# Shaping a minibinder against a bacterial cytochrome c

A cysteine from the Cys-X-X-Cys-His heme-attachment motif is the most distinctive residue of this site on a bacterial cytochrome c. Around it lie helical stretches and loops that mix nonpolar and polar side chains. A 90-residue minibinder faces this surface with its first and second helices.

Target sequence: MTMISRVGLFVILNLHAVAHAQSSGPAPDAGAGKRRAAVCFACHNANGVAVIPGVPNLAGQRSEYLESALRAYRDGQGRQNVIMNSMAKPLSDSDIVNIAAYFSVQQR

Starting binder sequence: SEIVIPVGPKLSEEMREALNFPVDIVLEYLEKNPEEEKEKKAEEIAKALRIYFRYRLPKSKEADYEKFLRELLEAVKNGEPLPKLKIVEQ

Predicted starting complex, target first:
Amino acid sequence: MTMISRVGLFVILNLHAVAHAQSSGPAPDAGAGKRRAAVCFACHNANGVAVIPGVPNLAGQRSEYLESALRAYRDGQGRQNVIMNSMAKPLSDSDIVNIAAYFSVQQR
Amino acid sequence: SEIVIPVGPKLSEEMREALNFPVDIVLEYLEKNPEEEKEKKAEEIAKALRIYFRYRLPKSKEADYEKFLRELLEAVKNGEPLPKLKIVEQ
């Protein structure tokens, strides 16, 4: 009985330690993302549903995908489009996270 | 040179400000590119901006933004300062 009790206690303590672990770093901020995304609205619209030929919708895309795409455009790695490369170039890492959060919650 | 395109009251202040961003940003980006790449990139930019202007600006402004696009391509070809475009409230 003692061996089983010690194993059970270890599991409970590990679960409590995981629940107690603190996450550091700022959460994505969709409000800040909306403000920073003003440069995107002329082509992608504020709702992320584009009407200009060749411009993709952003609305409802997963934030991780949008972040990866924006970083690729900014860094010129695997995404080559002169308009999007120029749009992404001045974006900070926090800008990219926040813009992605904003568009990921837009519908359609 | 600077081409000024006045637009009427149907555009919100937010949209007028937003319309200038793509033009300003792509010109800044183009200026920072190596000279040997500028002509090809300017041609790509001009094609994209023509579609953009057609969808975002009144048809009556076609002569104005086509003038801007011609001046942009000539400035890059000749190694001259790039033209500016400003969309303003009428």
């Amino acid at each position: 009985m003692t061996m089983i009790s010690r194993v059970g206690l270890f599991v409970i303590l590990n679960l409590h330690a995981v629940a107690h672990a603190q996450s550091s770093g700022p959460a994505p901020d969709a409000g800040a993302g909306k403000r920073r995304a003003a440069v995107c609205f002329a082509c992608h619209n504020a709702n992320g549903v584009a009407v200009i030929p060749g411009v993709p919708n952003l609305a409802g895309q997963r934030s991780e995908y949008l972040e990866s795409a924006l970083r690729a455009y900014r860094d010129g790695q695997g995404r080559q489009n002169v308009i999007m490369n120029s749009m992404a170039k001045p974006l900070s890492d926090s800008d990219i996270v926040n813009i992605a959060a904003y568009f990921s919650v837009q519908q359609r | 040179s600077e081409i000024v395109i006045p637009v009427g009251p149907k555009l919100s202040e937010e949209m007028r400000e937003a319309l200038n961003f793509p033009v300003d940003i792509v010109l800044e980006y183009l200026e920072k590119n190596p000279e040997e790449e500028k002509e090809k990139k300017a041609e790509e930019i001009a094609k994209a901006l023509r579609i953009y202007f057609r969808y975002r600006l009144p048809k009556s402004k076609e002569a104005d933004y086509e003038k801007f696009l011609r001046e942009l391509l000539e400035a890059v070809k000749n190694g001259e300062p790039l033209p500016k475009l400003k969309i303003v409230e009428q």

Every structure and binding outcome described here is computed, not measured. Each variant is compared with its parent, the best design up to that point, and all changes are made in the binder.

## 1. Y29D

Tyr29, in helix 1 of the binder, rests against target Val82, Asn85 and Ser86. With aspartate in its place, the modelled interface improves greatly, and Y29D is carried forward.

Asp29 hydrogen-bonds to target Ser86 and forms a salt bridge with Lys89, while packing against both. A short acidic side chain probably suits this hydroxyl and positive charge better than a bulky ring does.

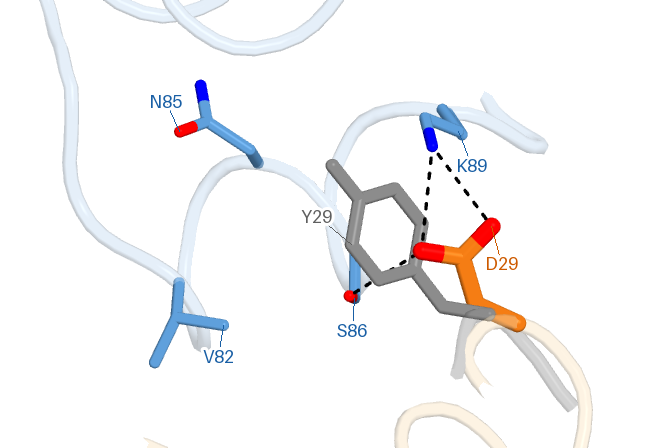
Y29D near target Val82, Asn85, Ser86 and Lys89, with the old side chain in gray, the new one in orange and target residues in blue. Dashes in these pictures mark polar contacts in a single prediction; the text goes by what most predictions agree on, which may be fewer bonds.

## 2. R56P

Arg56, in binder helix 2, hydrogen-bonds to target Asn45 and to the backbone of Ala42. The proline variant comes out far behind in the prediction, so arginine stays.

The binder can no longer be placed reliably on the target. Proline cannot donate hydrogen bonds and tends to disrupt helices, and either property could be responsible.

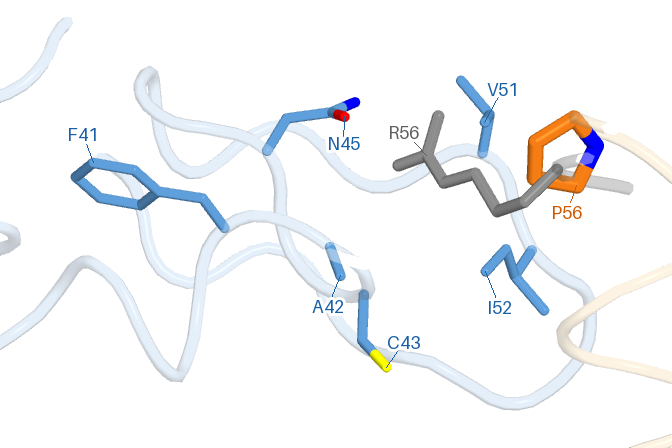
R56P, with the variant laid onto the parent's pose, near target Ala42, Cys43 and Asn45.

## 3. L19N

Asparagine replaces binder Leu19, a helix 1 residue that only grazes target Ala42. Predicted affinity is lower, and the change is dropped.

Asn19 brushes target Ala38 and Phe41, while binder Phe21 loses contact with target Ala38. Since leucine makes so little direct contact, the cost may be indirect: asparagine is polar and a poorer helix former, and could alter how helix 1 sits.

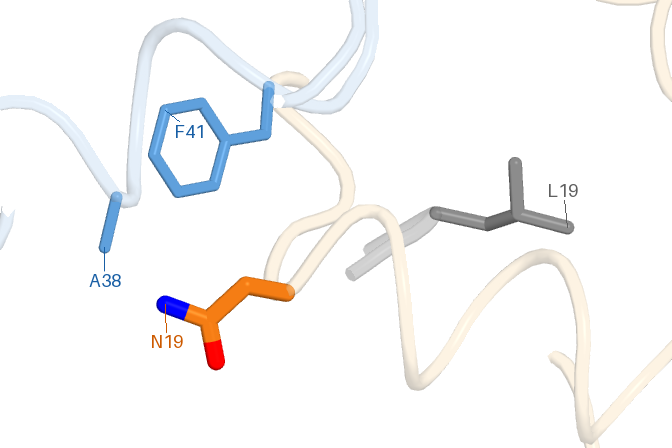
L19N, with the parent binder laid onto the variant's pose, beside target Ala38 and Phe41.

## 4. Y52I

Binder Tyr52, in helix 2, lies against the target's Ala42, Cys43 and Ile52. Changing it to isoleucine is expected to enhance affinity, and the new parent carries Y29D/Y52I.

The isoleucine keeps the contacts with target Cys43 and Ile52 but leaves Ala42. In helix 1, binder Leu19, Pro22 and Val26 gain packing against target Ala42, Met87 and Ser86, respectively. A more compact hydrophobic residue beside the cysteine may let the neighboring helix settle closer.

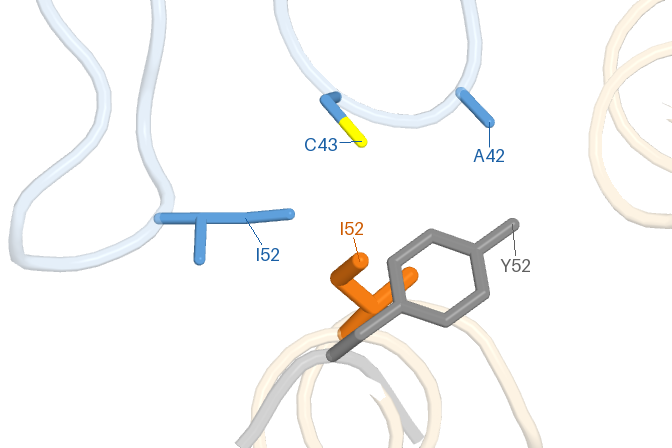
The binder's Y52I change beside the target's Ala42, Cys43 and Ile52.

## 5. F21A

The ring of binder Phe21, in helix 1, covers target Ala38 and Val39. Trimming it to alanine leaves predicted affinity about the same, and the parent is retained.

Ala21 scarcely reaches target Val39, and binder Pro22 loses contact with target Ala42. The ring apparently adds little, a reminder that a visible contact need not be an important one.

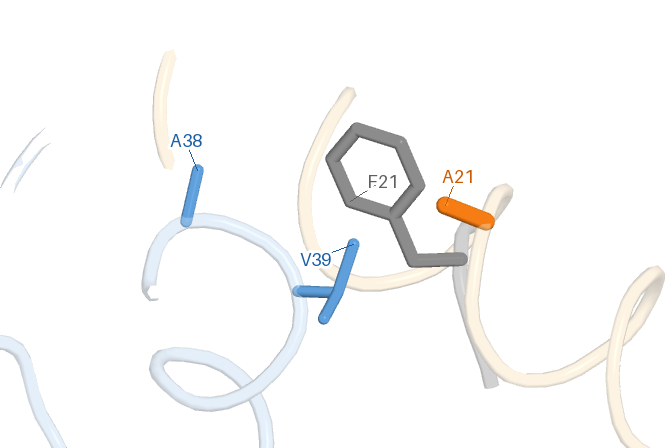
F21A beside target Ala38 and Val39.

## 6. A18V

Binder Ala18, in helix 1, sits against target Phe41 and Ala42. A valine here comes out level with the parent in the prediction and is not adopted.

Val18 meets the same partners. Binder Arg56 gains contact with target Ile52, while binder Glu14 and Leu19 lose theirs with target Phe41 and Ala42, respectively. The extra bulk seems to be absorbed by small rearrangements with no net benefit.

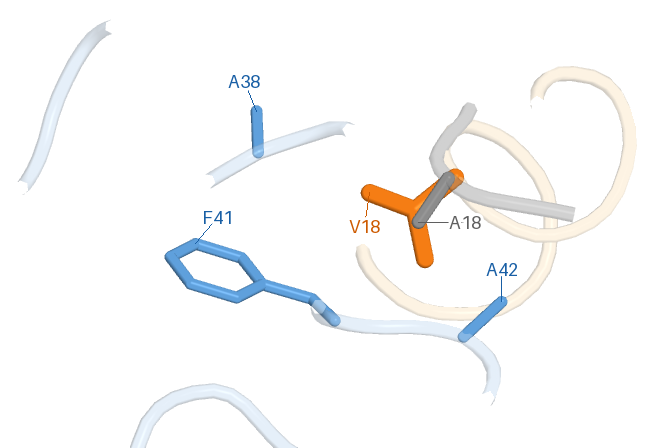
A18V with target Ala38, Phe41 and Ala42.

## 7. D29G

Glycine replaces binder Asp29, which hydrogen-bonds to target Ser86 and pairs with the charge of Lys89. The modelled interface deteriorates, so aspartate remains.

Gly29 makes no lasting contact with the target. This suggests that aspartate contributes interactions of its own, beyond being smaller than tyrosine, although glycine may also loosen the helix.

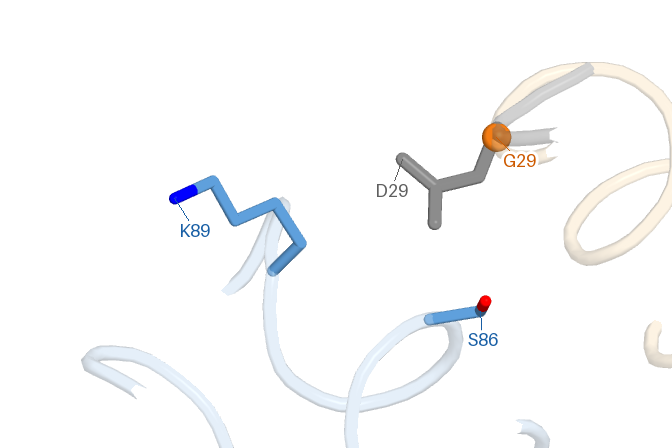
D29G next to target Ser86 and Lys89.

## 8. Y55A

Tyr55, in binder helix 2, leans on the target's loop residues Ile52 and Pro53. With alanine there, predicted affinity is essentially unchanged, and the parent stands.

Ala55 still touches target Ile52 but not Pro53, and binder Lys41 loses contact with target Val82. The ring's reach along this loop appears dispensable.

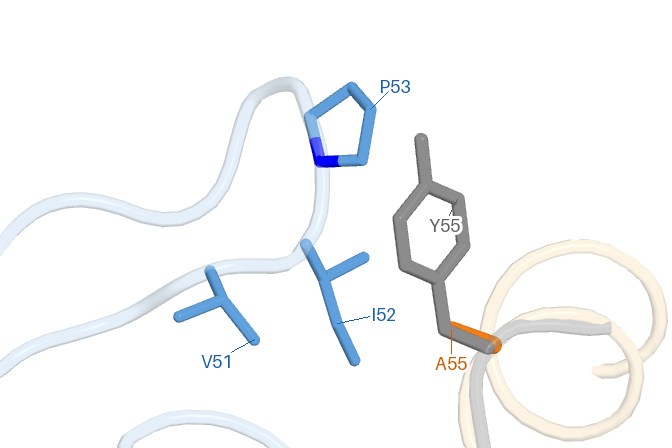
Y55A beside target Val51, Ile52 and Pro53.

## 9. K41I

Binder Lys41, in helix 2, lies alongside target Val82. Substituting isoleucine is expected to make little difference to affinity, so lysine is kept.

Ile41 makes only glancing contact with that valine, and binder Val26 parts from target Ser86. A more hydrophobic side chain presumably offers little when it hardly reaches its partner.

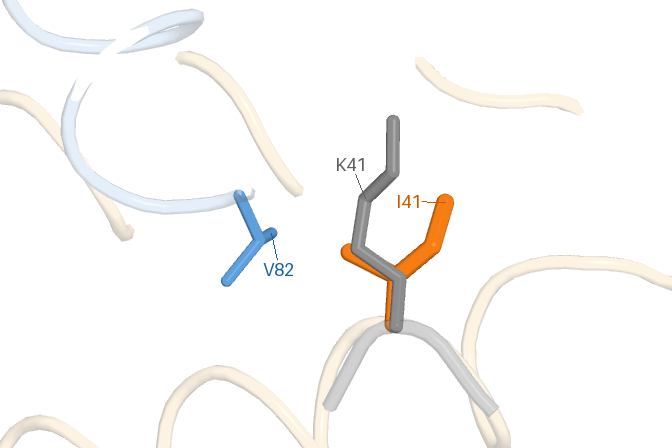
K41I near target Val82.

## 10. I45K

One turn along helix 2, binder Ile45 also packs against target Val82. When it becomes lysine, predicted affinity is much lower, and the change is rejected.

The prediction yields no dependable arrangement of the complex, so new contacts cannot be read. A plausible cause is the cost of placing a charge against nonpolar surface, perhaps compounded by repulsion from target Lys89.

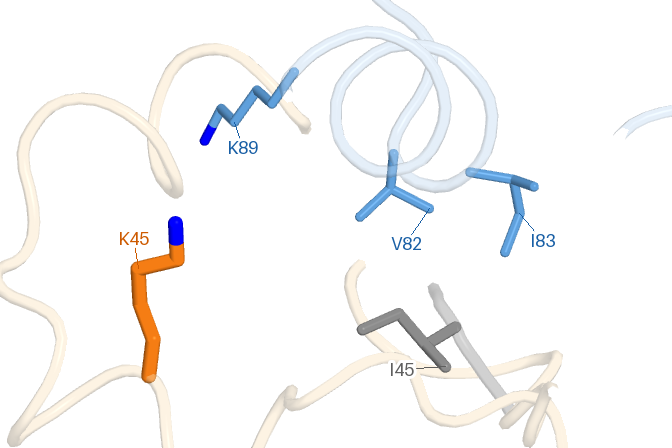
I45K, with the variant laid onto the parent's pose, near target Val82, Ile83 and Lys89.

## 11. F21G

Glycine removes the whole side chain of binder Phe21, which contacts target Ala38 and Val39. The modelled interface is about as good as before, and the parent continues unchanged.

Gly21 just skims target Val39, and binder Arg56 picks up contact with target Ile52. As with alanine, the result implies that the interface depends little on this side chain.

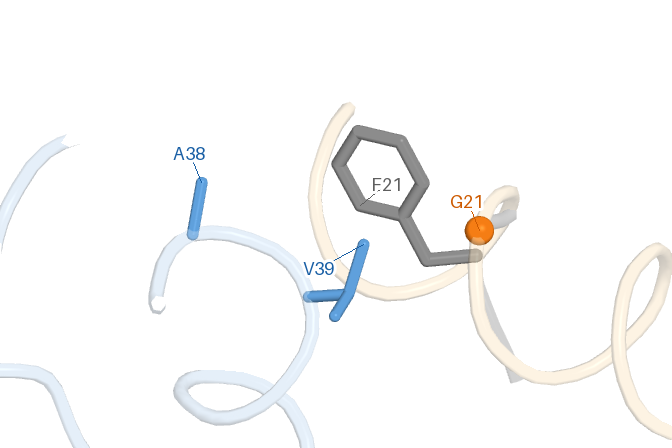
F21G with target Ala38 and Val39.

## 12. F21Y

Tyrosine adds a hydroxyl to the ring of binder Phe21, over target Ala38 and Val39. The variant roughly ties with the parent in the prediction, and phenylalanine stays.

Tyr21 preserves the same packing, with no evident partner for its hydroxyl. Glycine, alanine and both aromatic residues fare alike, marking position 21 as permissive.

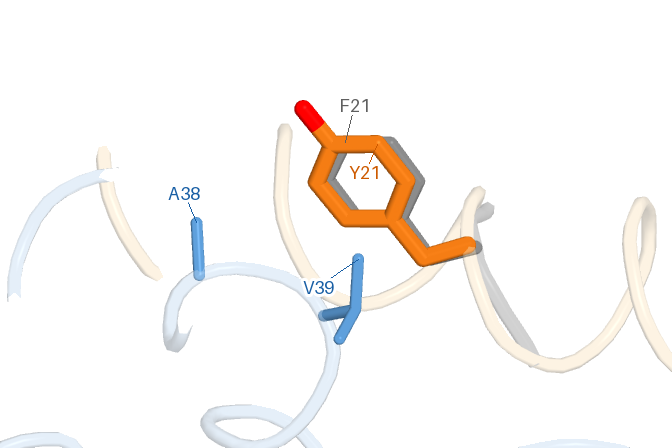
F21Y alongside target Ala38 and Val39.

## 13. I51M

Binder Ile51, in helix 2, is only just within reach of target Ile52 and Pro53. Methionine leaves predicted affinity much as it is and is not carried forward.

Although longer and more flexible, Met51 makes the same faint contacts. The position probably lies too near the rim of the interface for this exchange to matter.

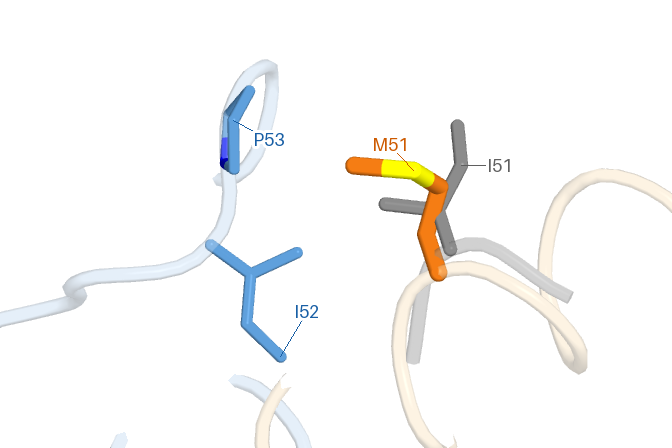
I51M near target Ile52 and Pro53.

## 14. M15S

Met15, in binder helix 1, presses against target Ala42. Replacing it with serine is expected to reduce affinity sharply, so the parent keeps methionine.

Ser15 has no consistent target contact. Farther along the helix, binder Phe21 separates from target Ala38, and binder Pro22 from target Ala42. The long nonpolar side chain likely helps seat helix 1 in a way that a short polar one cannot.

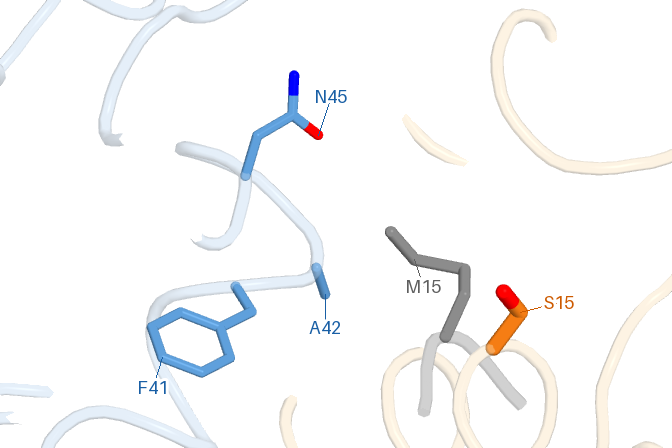
M15S with target Phe41, Ala42 and Asn45.

## 15. E44L

Leucine takes the place of binder Glu44, a helix 2 residue that touches target Val82. The modelled interface holds steady, and the parent is retained.

Leu44 packs against the same valine. The carbon portion of glutamate may already supply what this contact needs, with its charge making little difference.

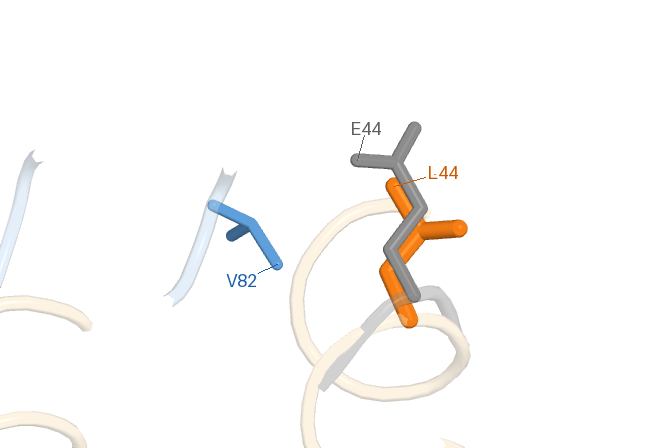
E44L beside target Val82.

## 16. R56Q

Binder Arg56, which hydrogen-bonds to target Asn45 and the Ala42 backbone, is changed to glutamine. This variant comes out behind in the prediction and is set aside.

Gln56 hydrogen-bonds to the same partners, so the contacts do not explain the loss. Arginine's charge or reach may matter. Retaining those bonds could be why glutamine costs less than proline.

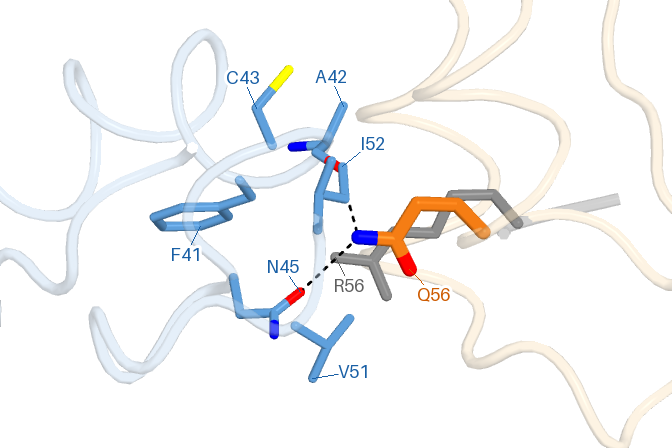
R56Q near target Ala42, Cys43, Asn45 and Ile52.

## 17. A18G

Glycine removes the methyl group with which binder Ala18 meets target Phe41 and Ala42. Predicted affinity is lower, and alanine stays.

Gly18 only brushes target Val39 and Ala42. Binder Phe21 and Pro22 lose contact with target Ala38 and Ala42, respectively, though binder Arg56 gains contact with target Ile52. Because valine is tolerated, the position seems to need at least a small side chain, for packing, helix stability or both.

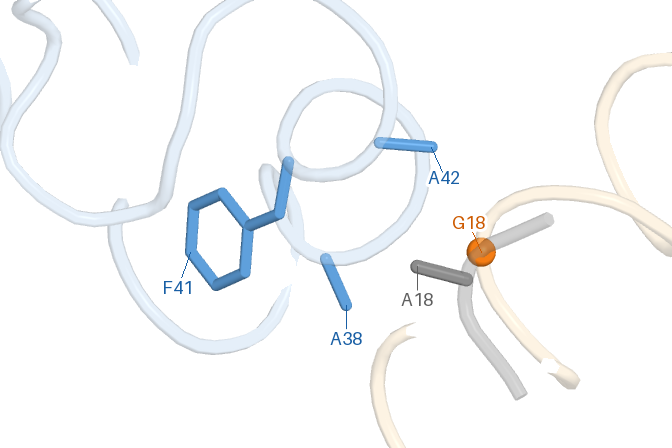
A18G beside target Ala38, Phe41 and Ala42.

## 18. D29E

Glutamate lengthens binder Asp29, the partner of target Ser86 and Lys89, by one carbon. The prediction puts variant and parent about even, so aspartate is kept.

Glu29 packs against both target residues without the hydrogen bond or salt bridge. Taken with the tyrosine and glycine results, this suggests that an acidic side chain near the target's lysine matters more than exact bonding geometry.

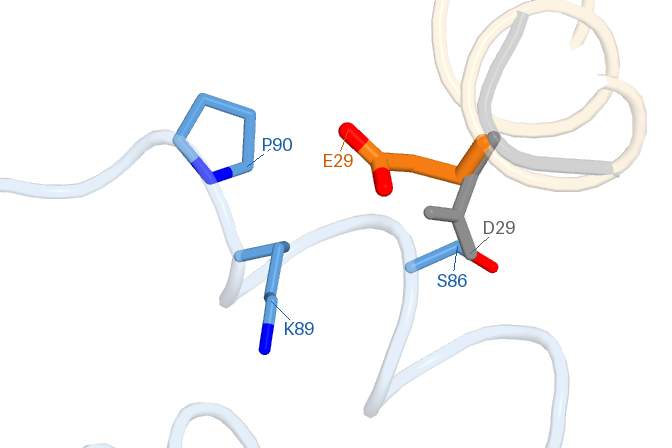
D29E with target Ser86, Lys89 and Pro90.

## 19. P22L

Binder Pro22, within helix 1, contacts target Ala42 and Met87. With leucine there, the modelled interface improves, and P22L is carried forward.

Leu22 keeps the same partners. Binder Phe21 and Val26 lose contact with target Ala38 and Ser86, respectively, and binder Lys41 comes close to the like charge of target Lys89. These shifts do not account for the gain. Leucine may fill the nonpolar space more fully, or steady the helix by restoring the backbone hydrogen bond that proline lacks.

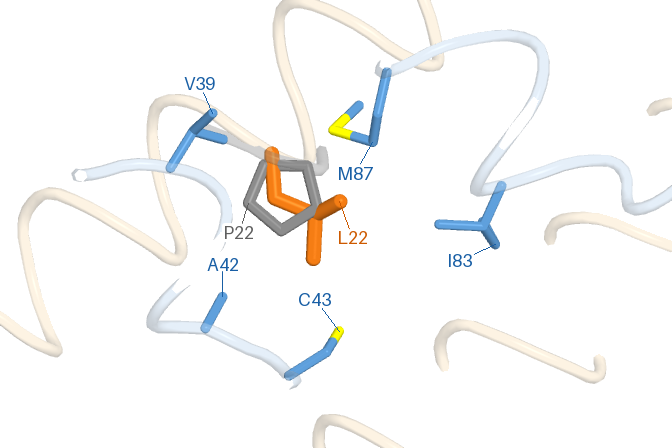
P22L among target Val39, Ala42, Cys43, Ile83 and Met87.

## The resulting design

The best design carries P22L/Y29D/Y52I. It comes out far ahead of the start in the prediction, and its interface is modelled with confidence.

Final binder sequence: SEIVIPVGPKLSEEMREALNFLVDIVLEDLEKNPEEEKEKKAEEIAKALRIIFRYRLPKSKEADYEKFLRELLEAVKNGEPLPKLKIVEQ

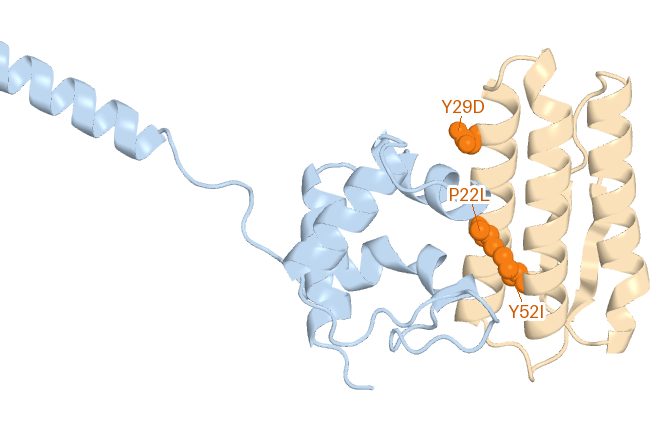
The whole final complex, with the target in pale blue, the binder in pale orange and the side chains changed by P22L/Y29D/Y52I as orange spheres.

## What this target wants from a binder

The predictions favor a nonpolar core with polar contacts at its edges. On binder helix 1, they favor a long hydrophobic residue such as methionine at 15, alanine or valine at 18, and leucine at 19 and 22, all gathered around target Ala42. On helix 2, they favor isoleucine at 45, against target Val82, and isoleucine over tyrosine at 52, against target Cys43 and Ile52.

At the edges, the preferred residues are an acid at binder position 29, facing target Ser86 and Lys89, and arginine at 56, reaching target Asn45 and the Ala42 backbone. Binder positions 21, 41, 44, 51 and 55 tolerate the individual changes tried.

The predictions count most heavily against serine at binder position 15, tyrosine at 29, lysine at 45 and proline at 56. They also disfavor glycine at 18 or 29, asparagine at 19 and glutamine at 56.